# Side-chain substitutions in a nanobody against a bacterial phosphohydrolase

The target is a predicted bacterial phosphohydrolase, or possibly one domain of it: MRIHVLSDLHLEFGSFDYPKVDADLVVLAGDTHVKLNGAKWAIENIPDVPTLYILGNHEYYGEKLPKLSSKLKELCEGTNIHILENNVFEHKGYRFFGATLWTDMSLHGDPLVGGVEALRMNDYKRIRHSSTYRKLRPIDTQFQHAGTISKMTKFMESGDPANSIIITHHAPSIRSLPHQRRNELISCAYTSHLDDLVEELNPLLWIHGHIHHSQDYNIGKTRILSNPRAYVDSPNTGFEPELVIDLEDELERYRAQ

The starting binder is a 122-residue nanobody (VHH): EVQLVESGGGVVQPGRSLRLSCAASGFSIYGFALHWVRQAPGKGLEWIGNIFGAIPPEYNPSLKSLVTISRDDSTNTLYLQMNSLRAEDTAIYYCARGFGASIDPNARFKYWGKGTLVTVSS

Here is the predicted structure of the unmutated complex.
């Protein structure tokens, strides 16, 4: 089973010509476009391939958390585009869990301190809370993060870790950050310290985005992978527009450990 | 290595209050769901409640008015406050953690402390 892995296409800033790739499934690990536009692009440009669509923080700009996910699911009903937000998708003997994830704001310790720093992000200026219409606050995304981790645990408990793939927008480890960013307090809005959880849940593969630097490393038996395009003017993210992962090769690696 | 160590049990008079502690090591309690469970003499396990991340604590409806769960992330310690104790609250009290971040009250818990005995006696 071959998966085409993409994230952070950021089509709000420049077009992307979807390449012809021999894959059984496409992964879009968030920040494809704002609002409904990324899903509309995917419907028009990714024909005849099942596509897992994760909401990134940019999808929510000018929208409401959590209401946007239900709007996207309605839009994509009957298409090959599958919106994952605390949902499961099964294909050809593999299981996928997808969610935005957010962060717990505790990468560098006190989540109150991390949350205050995170207020500088557009996430807390341009996203509204569905029920109150107020601006989103770090506590709201911390609540979403905890809910996602709980549901991810149930997903992992319900099947074999060896055929289970996690797809998020926000990153699971400080190791996804380039070295020069690891000490920045704002990095608490990009990743959480989930290394112990990853080792315990032990999925085959964890795909993420958001950090605009390609990554490929292991936490225990789990491969952590990102393939972000980022902004059109951003040099050297390491983006590979035709990146394909063979899950049978990953399973062989996983079992050899 | 994951370890959980309960303390604060003992003999207490009916109507009094008691706070139990659970010192956790080998993981951060903020990143995982933690539960309190008790077992009265000759009875099965009874789930008391849980706490996880930014989610408000969840309680067994039959005990909700009598207990409060809290944690101190800086000391990696979980607490159970029990009020208006009665003889039927006599039990061994355990802190427990399931697989990953499970908040399911019916989950099979993987990690347990040794428990701390609370005896409510006049």
């Amino acid at each position: 089973m071959r998966i085409h892995v993409l994230s952070d296409l950021h089509l709000e800033f420049g077009s992307f010509d979807y390449p012809k790739v021999d894959a059984d499934l496409v992964v879009l690990a968030g920040d494809t476009h704002v609002k409904l536009n990324g899903a509309k692009w995917a419907i028009e440009n990714i024909p005849d391939v099942p596509t897992l669509y994760i909401l990134g923080n940019h999808e929510y700009y000018g929208e409401k958390l959590p209401k946007l996910s239900s709007k996207l699911k309605e839009l994509c009903e009957g298409t090959n585009i599958h919106i994952l937000e605390n949902n499961v998708f099964e294909h050809k003997g593999y299981r996928f869990f997808g969610a935005t994830l957010w962060t717990d704001m505790s990468l560098h310790g006190d989540p109150l301190v991390g949350g205050v720093e995170a207020l500088r992000m557009n996430d807390y200026k341009r996203i509204r809370h569905s029920s109150t219409y107020r601006k989103l606050r770090p506590i709201d995304t911390q609540f979403q993060h905890a809910g996602t981790i709980s549901k991810m645990t149930k997903f992992m408990e319900s099947g074999d870790p060896a055929n289970s793939i996690i797809i998020t927008h926000h990153a699971p480890s400080i190791r996804s950050l380039p070295h020069q960013r690891r000490n920045e307090l704002i990095s608490c809005a990009y990743t959480s310290h989930l290394d112990d959880l990853v080792e315990e849940l032990n999925p085959l593969l964890w795909i993420h985005g958001h950090i605009h630097h390609s990554q490929d490393y292991n936490i225990g038996k789990t491969r952590i992978l990102s393939n972000p395009r980022a902004y059109v003017d951003s040099p050297n993210t390491g983006f590979e527009p035709e990146l394909v992962i063979d899950l049978e090769d990953e399973l062989e690696r996983y079992r050899a450990q | 290595e994951v370890q959980l160590v309960e303390s604060g049990g003992g003999v207490v008079q009916p109507g009094r209050s008691l706070r139990l502690s659970c010192a956790a090591s080998g993981f951060s309690i903020y990143g995982f769901a933690l539960h309190w469970v008790r077992q009265a003499p000759g009875k099965g396990l009874e789930w008391i409640g849980n706490i996880f991340g930014a989610i408000p604590p969840e309680y067994n409806p039959s005990l909700k008015s009598l207990v409060t769960i809290s944690r101190d992330d800086s000391t990696n310690t979980l607490y159970l406050q029990m009020n208006s104790l009665r003889a039927e609250d006599t039990a061994i009290y355990y802190c427990a953690r399931g697989f990953g971040a499970s908040i399911d009250p019916n989950a099979r818990f993987k990690y347990w402390g040794k428990g701390t005995l609370v005896t409510v006696s006049s």

The site is mostly helical. Target Ile139, Phe143, Ala146, Ile149, Leu197 and Leu201 offer nonpolar surface, Gln142, Ser150 and Thr153 offer hydrogen bonding groups, and Glu157, Asp196 and Glu200 carry negative charge. Target Asp104 and Ser106 lie in a nearby loop.

Numbering runs sequentially along each chain, without an antibody scheme, and the nanobody's binding loops are called CDR1, CDR2 and CDR3. All structures and outcomes are computed, and none is confirmed by experiment. Each step modifies the running best, which is replaced only when a variant outranks it.

## Step 1: Y30N/F99E

Binder Tyr30 lies in CDR1 and Phe99 in CDR3. The starting design cannot be placed reliably on the target, so their partners are unknown. When introduced into this binder, Y30N/F99E is predicted to impair binding.

The variant has no reliable placement either. Trading aromatic rings for polar groups may remove useful packing surface, though neither substitution can be blamed alone.

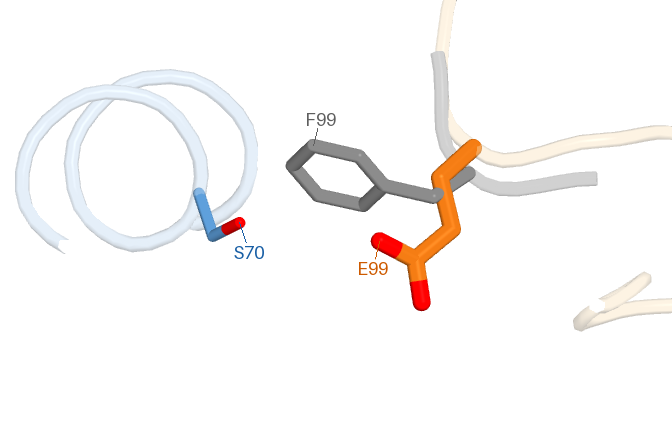
F99E near target Ser70, with the old binder laid onto the new pose, the old side chain in gray, the new one in orange and target residues in blue. These views use one predicted model apiece and draw its polar contacts as dashes; some don't hold up in repeat predictions, and the text doesn't count them.

## Step 2: G100A

Binder Gly100, in CDR3 and also without known partners, gains a methyl group. It seems from the prediction that the G100A variant binds less strongly than the running best.

No dependable contacts are available to explain this. Glycine permits backbone angles that alanine disfavors, and the loop may need that freedom.

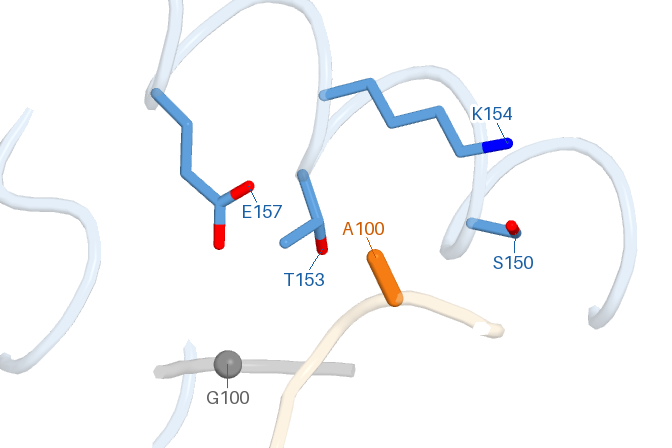
G100A near target Ser150, Thr153, Lys154 and Glu157, with the old binder laid onto the new pose.

## Step 3: I55F/F99Y

Binder Ile55 in CDR2 becomes aromatic, and Phe99 gains a hydroxyl; neither has assignable contacts beforehand. Against this target, the I55F/F99Y variant is predicted to be a worse binder than the running best.

Its orientation remains uncertain, leaving the cause open. The starting design stays in place.

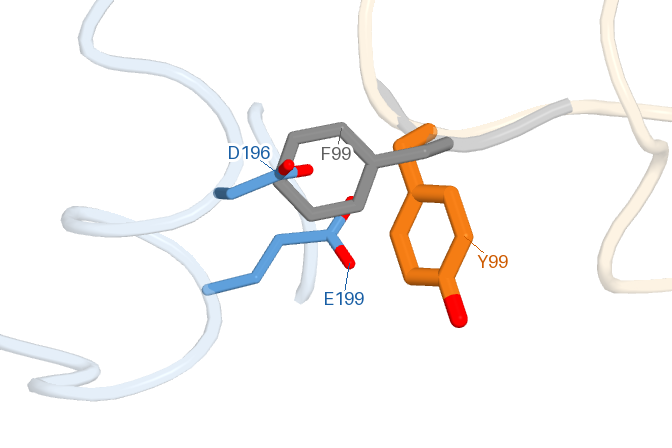
F99Y near target Asp196 and Glu199, with the old binder laid onto the new pose.

## Step 4: A54V/I55L

Binder Ala54 and Ile55 are CDR2 neighbors with no established partners. Introduced together, A54V/I55L is predicted to improve binding, and both substitutions are carried forward.

The complex now has a well-defined arrangement. Binder Val54 rests against target Ile139, Gln142 and Phe143, while Leu55 meets target Phe143 and Ala146. Valine adds nonpolar bulk, and leucine moves the branch point away from the backbone. Together they probably fit this hydrophobic stretch of helix better, though their shares cannot be separated.

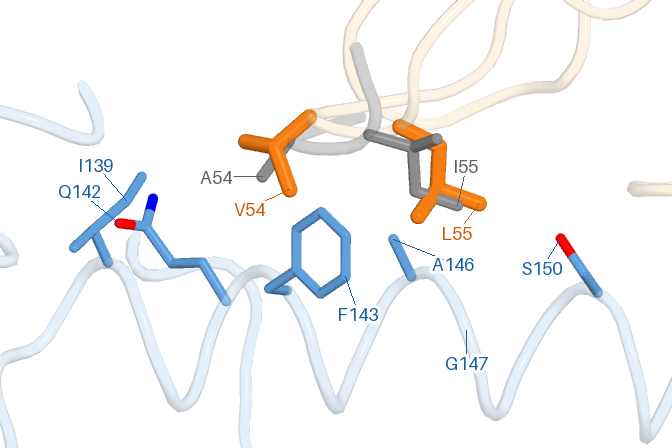
A54V/I55L with target Ile139, Gln142, Phe143 and Ala146.

## Step 5: G31Y

Binder Gly31 in CDR1 makes no persistent contact with the target. The modelled G31Y variant seems to bind less strongly than the running best.

The binder's placement becomes uncertain again. A position without contacts is not necessarily free space: the ring may crowd the nearby target loop, or CDR1 may depend on glycine's flexibility.

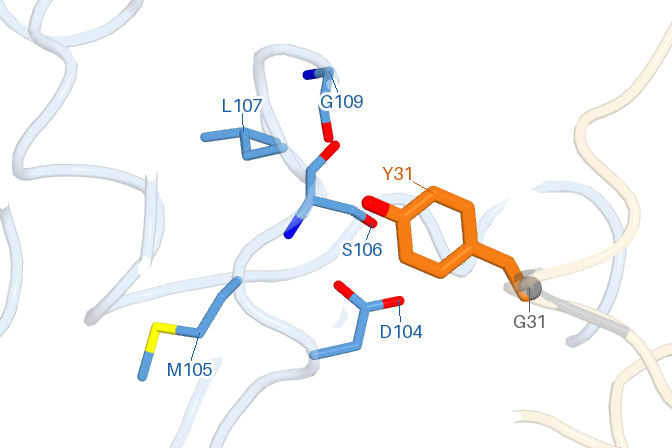
G31Y laid onto the earlier pose, near target Asp104, Met105, Ser106 and Leu107.

## Step 6: F99L/Y111L

In CDR3, binder Phe99 lies against target Thr153, Leu197 and Glu200, while Tyr111 only grazes target Glu200. The F99L/Y111L variant is predicted to be a far worse binder than the running best.

No trustworthy arrangement emerges. Leucine is hydrophobic but lacks a broad, flat ring, so lost packing at position 99 is plausible. The change at 111 may also contribute.

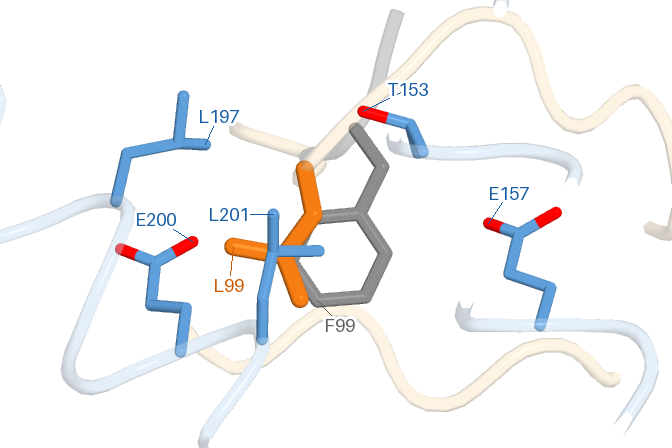
F99L laid onto the earlier pose, near target Thr153, Leu197, Glu200 and Leu201.

## Step 7: F32W/L55Y

Binder Phe32 in CDR1 contacts target Asp196, and Leu55 contacts target Phe143 and Ala146. In this binder, F32W/L55Y is expected to impair binding greatly.

The new contacts cannot be assigned. Both substitutions enlarge side chains that already reach the target, so either could overfill the space available.

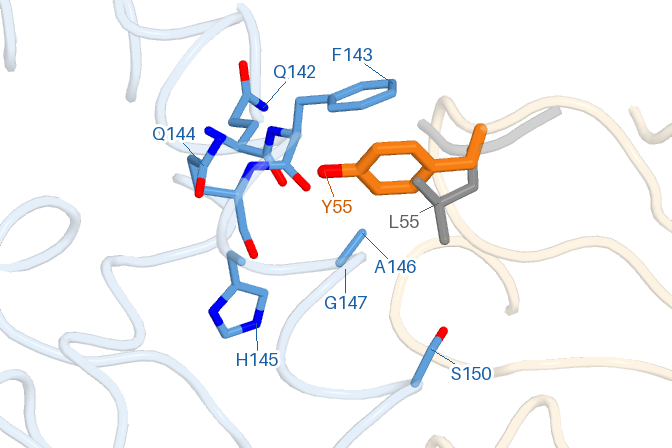
L55Y laid onto the earlier pose, near target Phe143, Ala146, Gly147 and Ser150.

## Step 8: D104G

Binder Asp104 in CDR3, distinct from the target's Asp104, has no lasting partner across the interface. It seems from the prediction that the D104G variant binds far more strongly than the running best, and the substitution is kept.

Gly104 has no lasting partner either, but contacts shift elsewhere. The backbone of binder Gly100 gains a hydrogen bond to target Glu200, and binder Ala101 settles against target Ile149 and Ser150. Meanwhile, binder Tyr30 loses its hydrogen bond to target Gln142, and binder Arg97 its salt bridge to target Asp196.

Glycine probably lets CDR3 seat itself more closely, and removing a negative charge may also help at an acidic site. A residue can thus shape an interface from outside it.

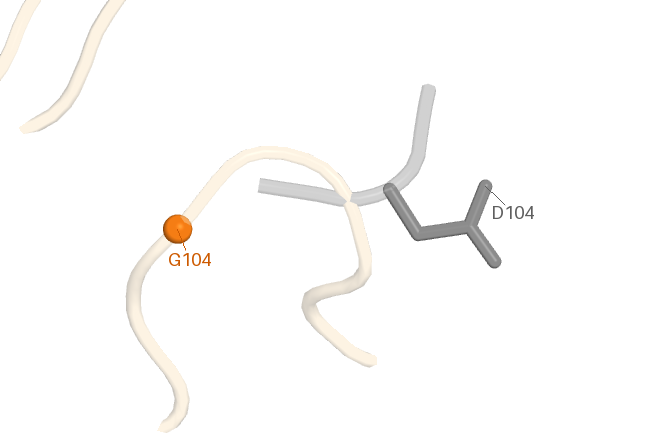
D104G, with the old binder laid onto the new pose and no target residue close enough to draw.

## Step 9: G98A/F109L

In CDR3, binder Gly98 just brushes target Glu200, and Phe109 has no consistent target contact. Against this target, the G98A/F109L variant is predicted to be a better binder than the running best. Both substitutions join A54V, I55L and D104G.

Ala98 still only brushes Glu200, and Leu109 gains no partner, so contacts do not explain the gain. One possibility is that the pair steadies the loop's bound shape.

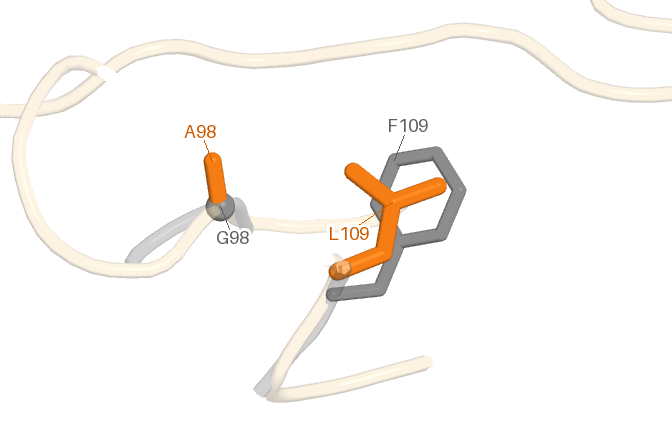
G98A/F109L, with no target residue close enough to draw.

## Step 10: F99L/S102T

Binder Phe99 now lies against target Thr153, Glu157, Glu200 and Leu201, and Ser102, also in CDR3, hydrogen bonds to target Glu157. When introduced here, F99L/S102T is predicted to impair binding severely.

Thr102 keeps the hydrogen bond, but Leu99 reaches only Glu200 and Leu201, and binder Lys110 loses its salt bridge to Glu200. As in step 6, leucine may be too small to replace the ring, although F99L is isolated in neither step.

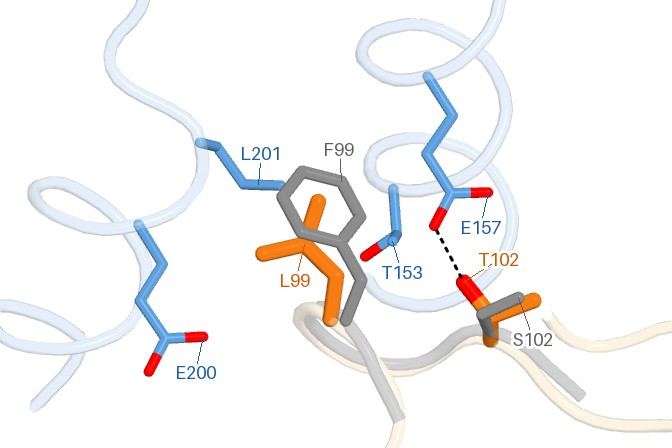
F99L/S102T with target Thr153, Glu157, Glu200 and Leu201.

## Step 11: V54W/A98H

Binder Val54 sits against target Ile139, Gln142 and Phe143, while Ala98 lightly contacts target Glu200. The modelled V54W/A98H variant seems to bind far less strongly than the running best.

The binder no longer has a clear position. Both replacements put rings where small side chains were, and either might push the surfaces apart or distort a loop.

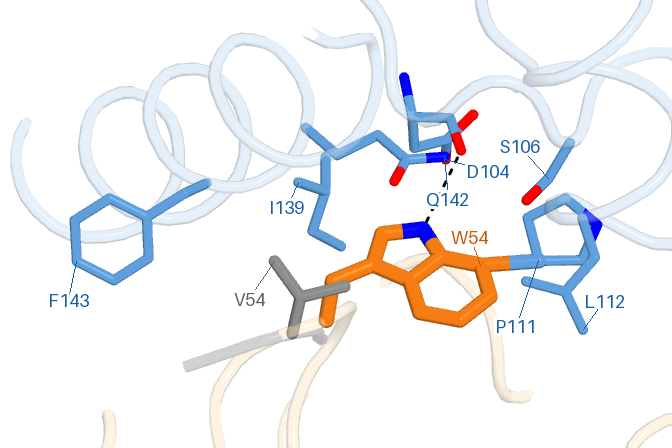
V54W near target Asp104, Ser106, Ile139, Gln142 and Phe143.

## Step 12: A101L

In CDR3, binder Ala101 nestles against target Ile149 and Ser150, and its backbone hydrogen bonds to target Thr153. The A101L variant is predicted to be a far worse binder than the running best.

This substitution alone is enough to leave the complex poorly defined. With the backbone so near the helix, there is probably room for a methyl group and little more.

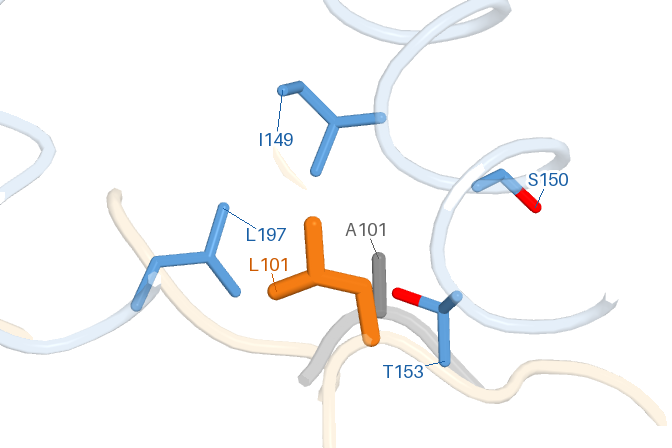
A101L laid onto the earlier pose, near target Ile149, Ser150, Thr153 and Leu197.

## Step 13: V54P

Proline replaces binder Val54, whose partners are target Ile139, Gln142 and Phe143. In this binder, V54P is predicted to impair binding.

Pro54 retains Gln142 and Phe143 but exchanges Ile139 for target Ala146. Losing the larger hydrophobic partner may be the cost, as may proline's restriction of the CDR2 backbone.

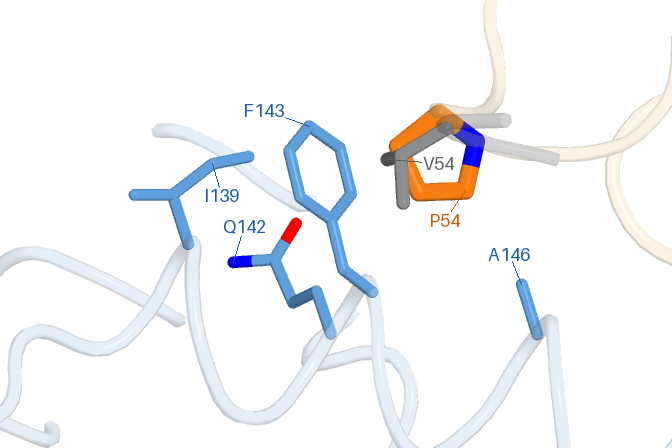
V54P with target Ile139, Gln142, Phe143 and Ala146.

## Step 14: L55H/A101H

Binder Leu55 now contacts target Ala146, while Ala101 lies close against target Ile149, Ser150 and Thr153. It seems from the prediction that the L55H/A101H variant binds much less strongly than the running best.

Neither histidine can be located with confidence. Crowding at 101 would agree with step 12, and a polar ring at 55 may add to the penalty.

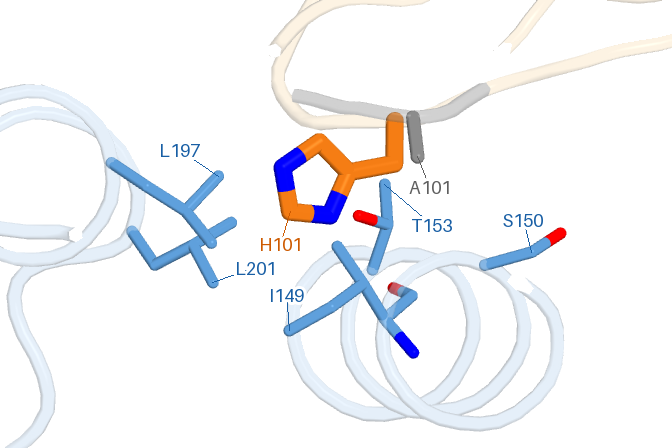
A101H laid onto the earlier pose, near target Ile149, Ser150, Thr153 and Leu197.

## Step 15: L55V/K110Y

Binder Leu55 touches target Ala146, and Lys110 in CDR3 forms a salt bridge with target Glu200. Against this target, the L55V/K110Y variant is expected to be a far worse binder than the running best.

The shorter Val55 only skims target Phe143 and Ala146, and Tyr110 finds no stable partner. Looser packing and the missing charge pair could each contribute.

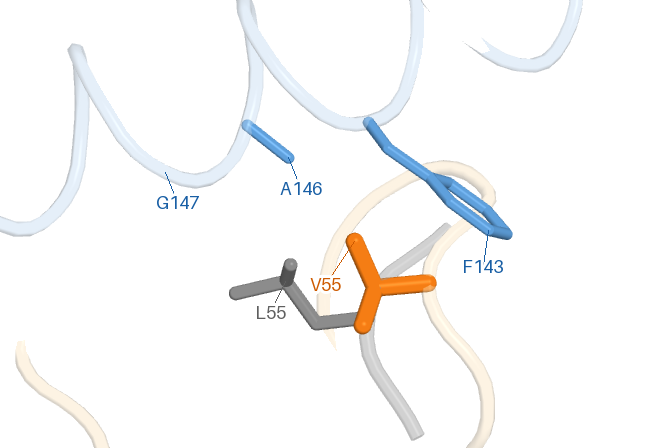
L55V with target Phe143, Ala146 and Gly147.

## Step 16: F32H/V54S

Binder Phe32 rests on target Asp196 and Leu197, and Val54 on target Ile139, Gln142 and Phe143. Introduced together, F32H/V54S is predicted to impair binding.

His32 makes no sustained contact. Ser54 touches Gln142 and hydrogen bonds to the backbone of Gln142 and Phe143. Elsewhere, binder Arg97 loses its salt bridge to target Glu200, Ala101 its packing against target Ser150, and Ser102 its hydrogen bond to target Glu157. The new hydrogen bonds apparently do not repay these losses.

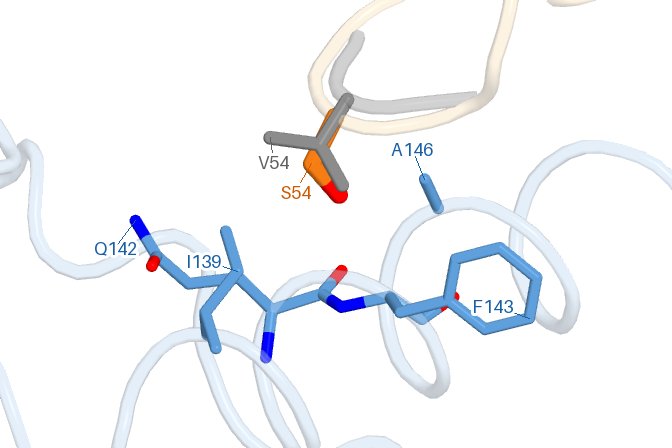
V54S with target Ile139, Gln142, Phe143 and Ala146.

## Step 17: R97F/R108K

In CDR3, binder Arg97 forms a salt bridge with target Glu200, while Arg108 has marginal contact with target Glu157. The modelled R97F/R108K variant seems to bind far less strongly than the running best.

Its contacts are unresolved. R108K preserves charge whereas R97F removes it, making the latter the likelier cause, though the pair leaves this unproven.

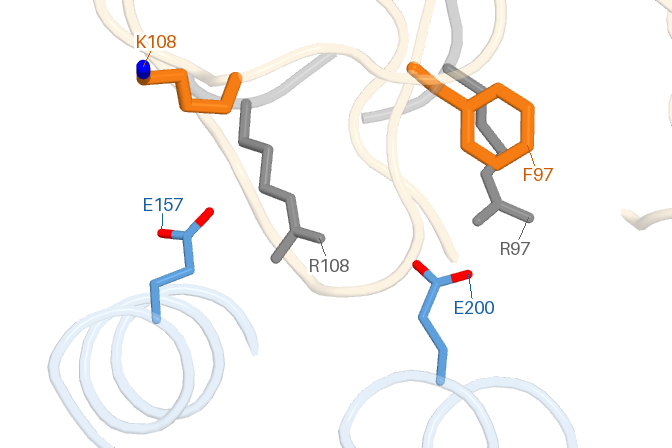
R97F/R108K laid onto the earlier pose, near target Glu157 and Glu200.

## The overall best and what this target wants

The best design carries A54V/I55L/G98A/D104G/F109L and is predicted to bind far better than the start, with a confidently modelled interface: EVQLVESGGGVVQPGRSLRLSCAASGFSIYGFALHWVRQAPGKGLEWIGNIFGVLPPEYNPSLKSLVTISRDDSTNTLYLQMNSLRAEDTAIYYCARAFGASIGPNARLKYWGKGTLVTVSS

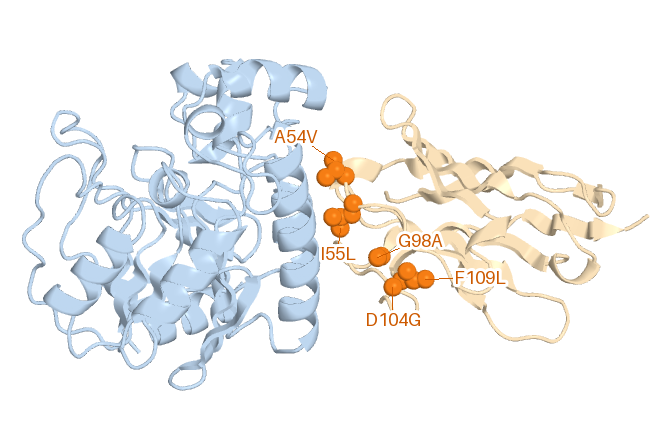
The whole final complex, with the target pale blue, the binder pale orange and side chains that differ from the start as orange spheres.

In CDR2, the predictions favor medium-sized aliphatic side chains: Val54 against target Ile139, Gln142 and Phe143, and Leu55 against target Ala146. Aromatic binder residues supply further packing, with Tyr30 on target Asp104, Phe32 on Asp196 and Leu197, Phe52 on Ala146 and Ile149, and Phe99 across Thr153, Glu157, Glu200 and Leu201.

In CDR3, they favor small residues at 100 and 101, where the backbone hydrogen bonds to target Glu200 and Thr153. Glycine at 104 and the Ala98/Leu109 pair appear to help indirectly. The target's acidic residues are met by positive or polar binder groups, with Arg97 and Lys110 pairing with Glu200, and Ser102 hydrogen bonding to Glu157.

The clearest things to avoid, on these predictions, are bulk at binder position 101, alanine at 100, tyrosine at 31 and proline at 54. Paired substitutions also argue, less directly, against aromatic or polar residues at 54 and 55, replacing Phe32 or Phe99, and removing the positive charges that face target Glu200.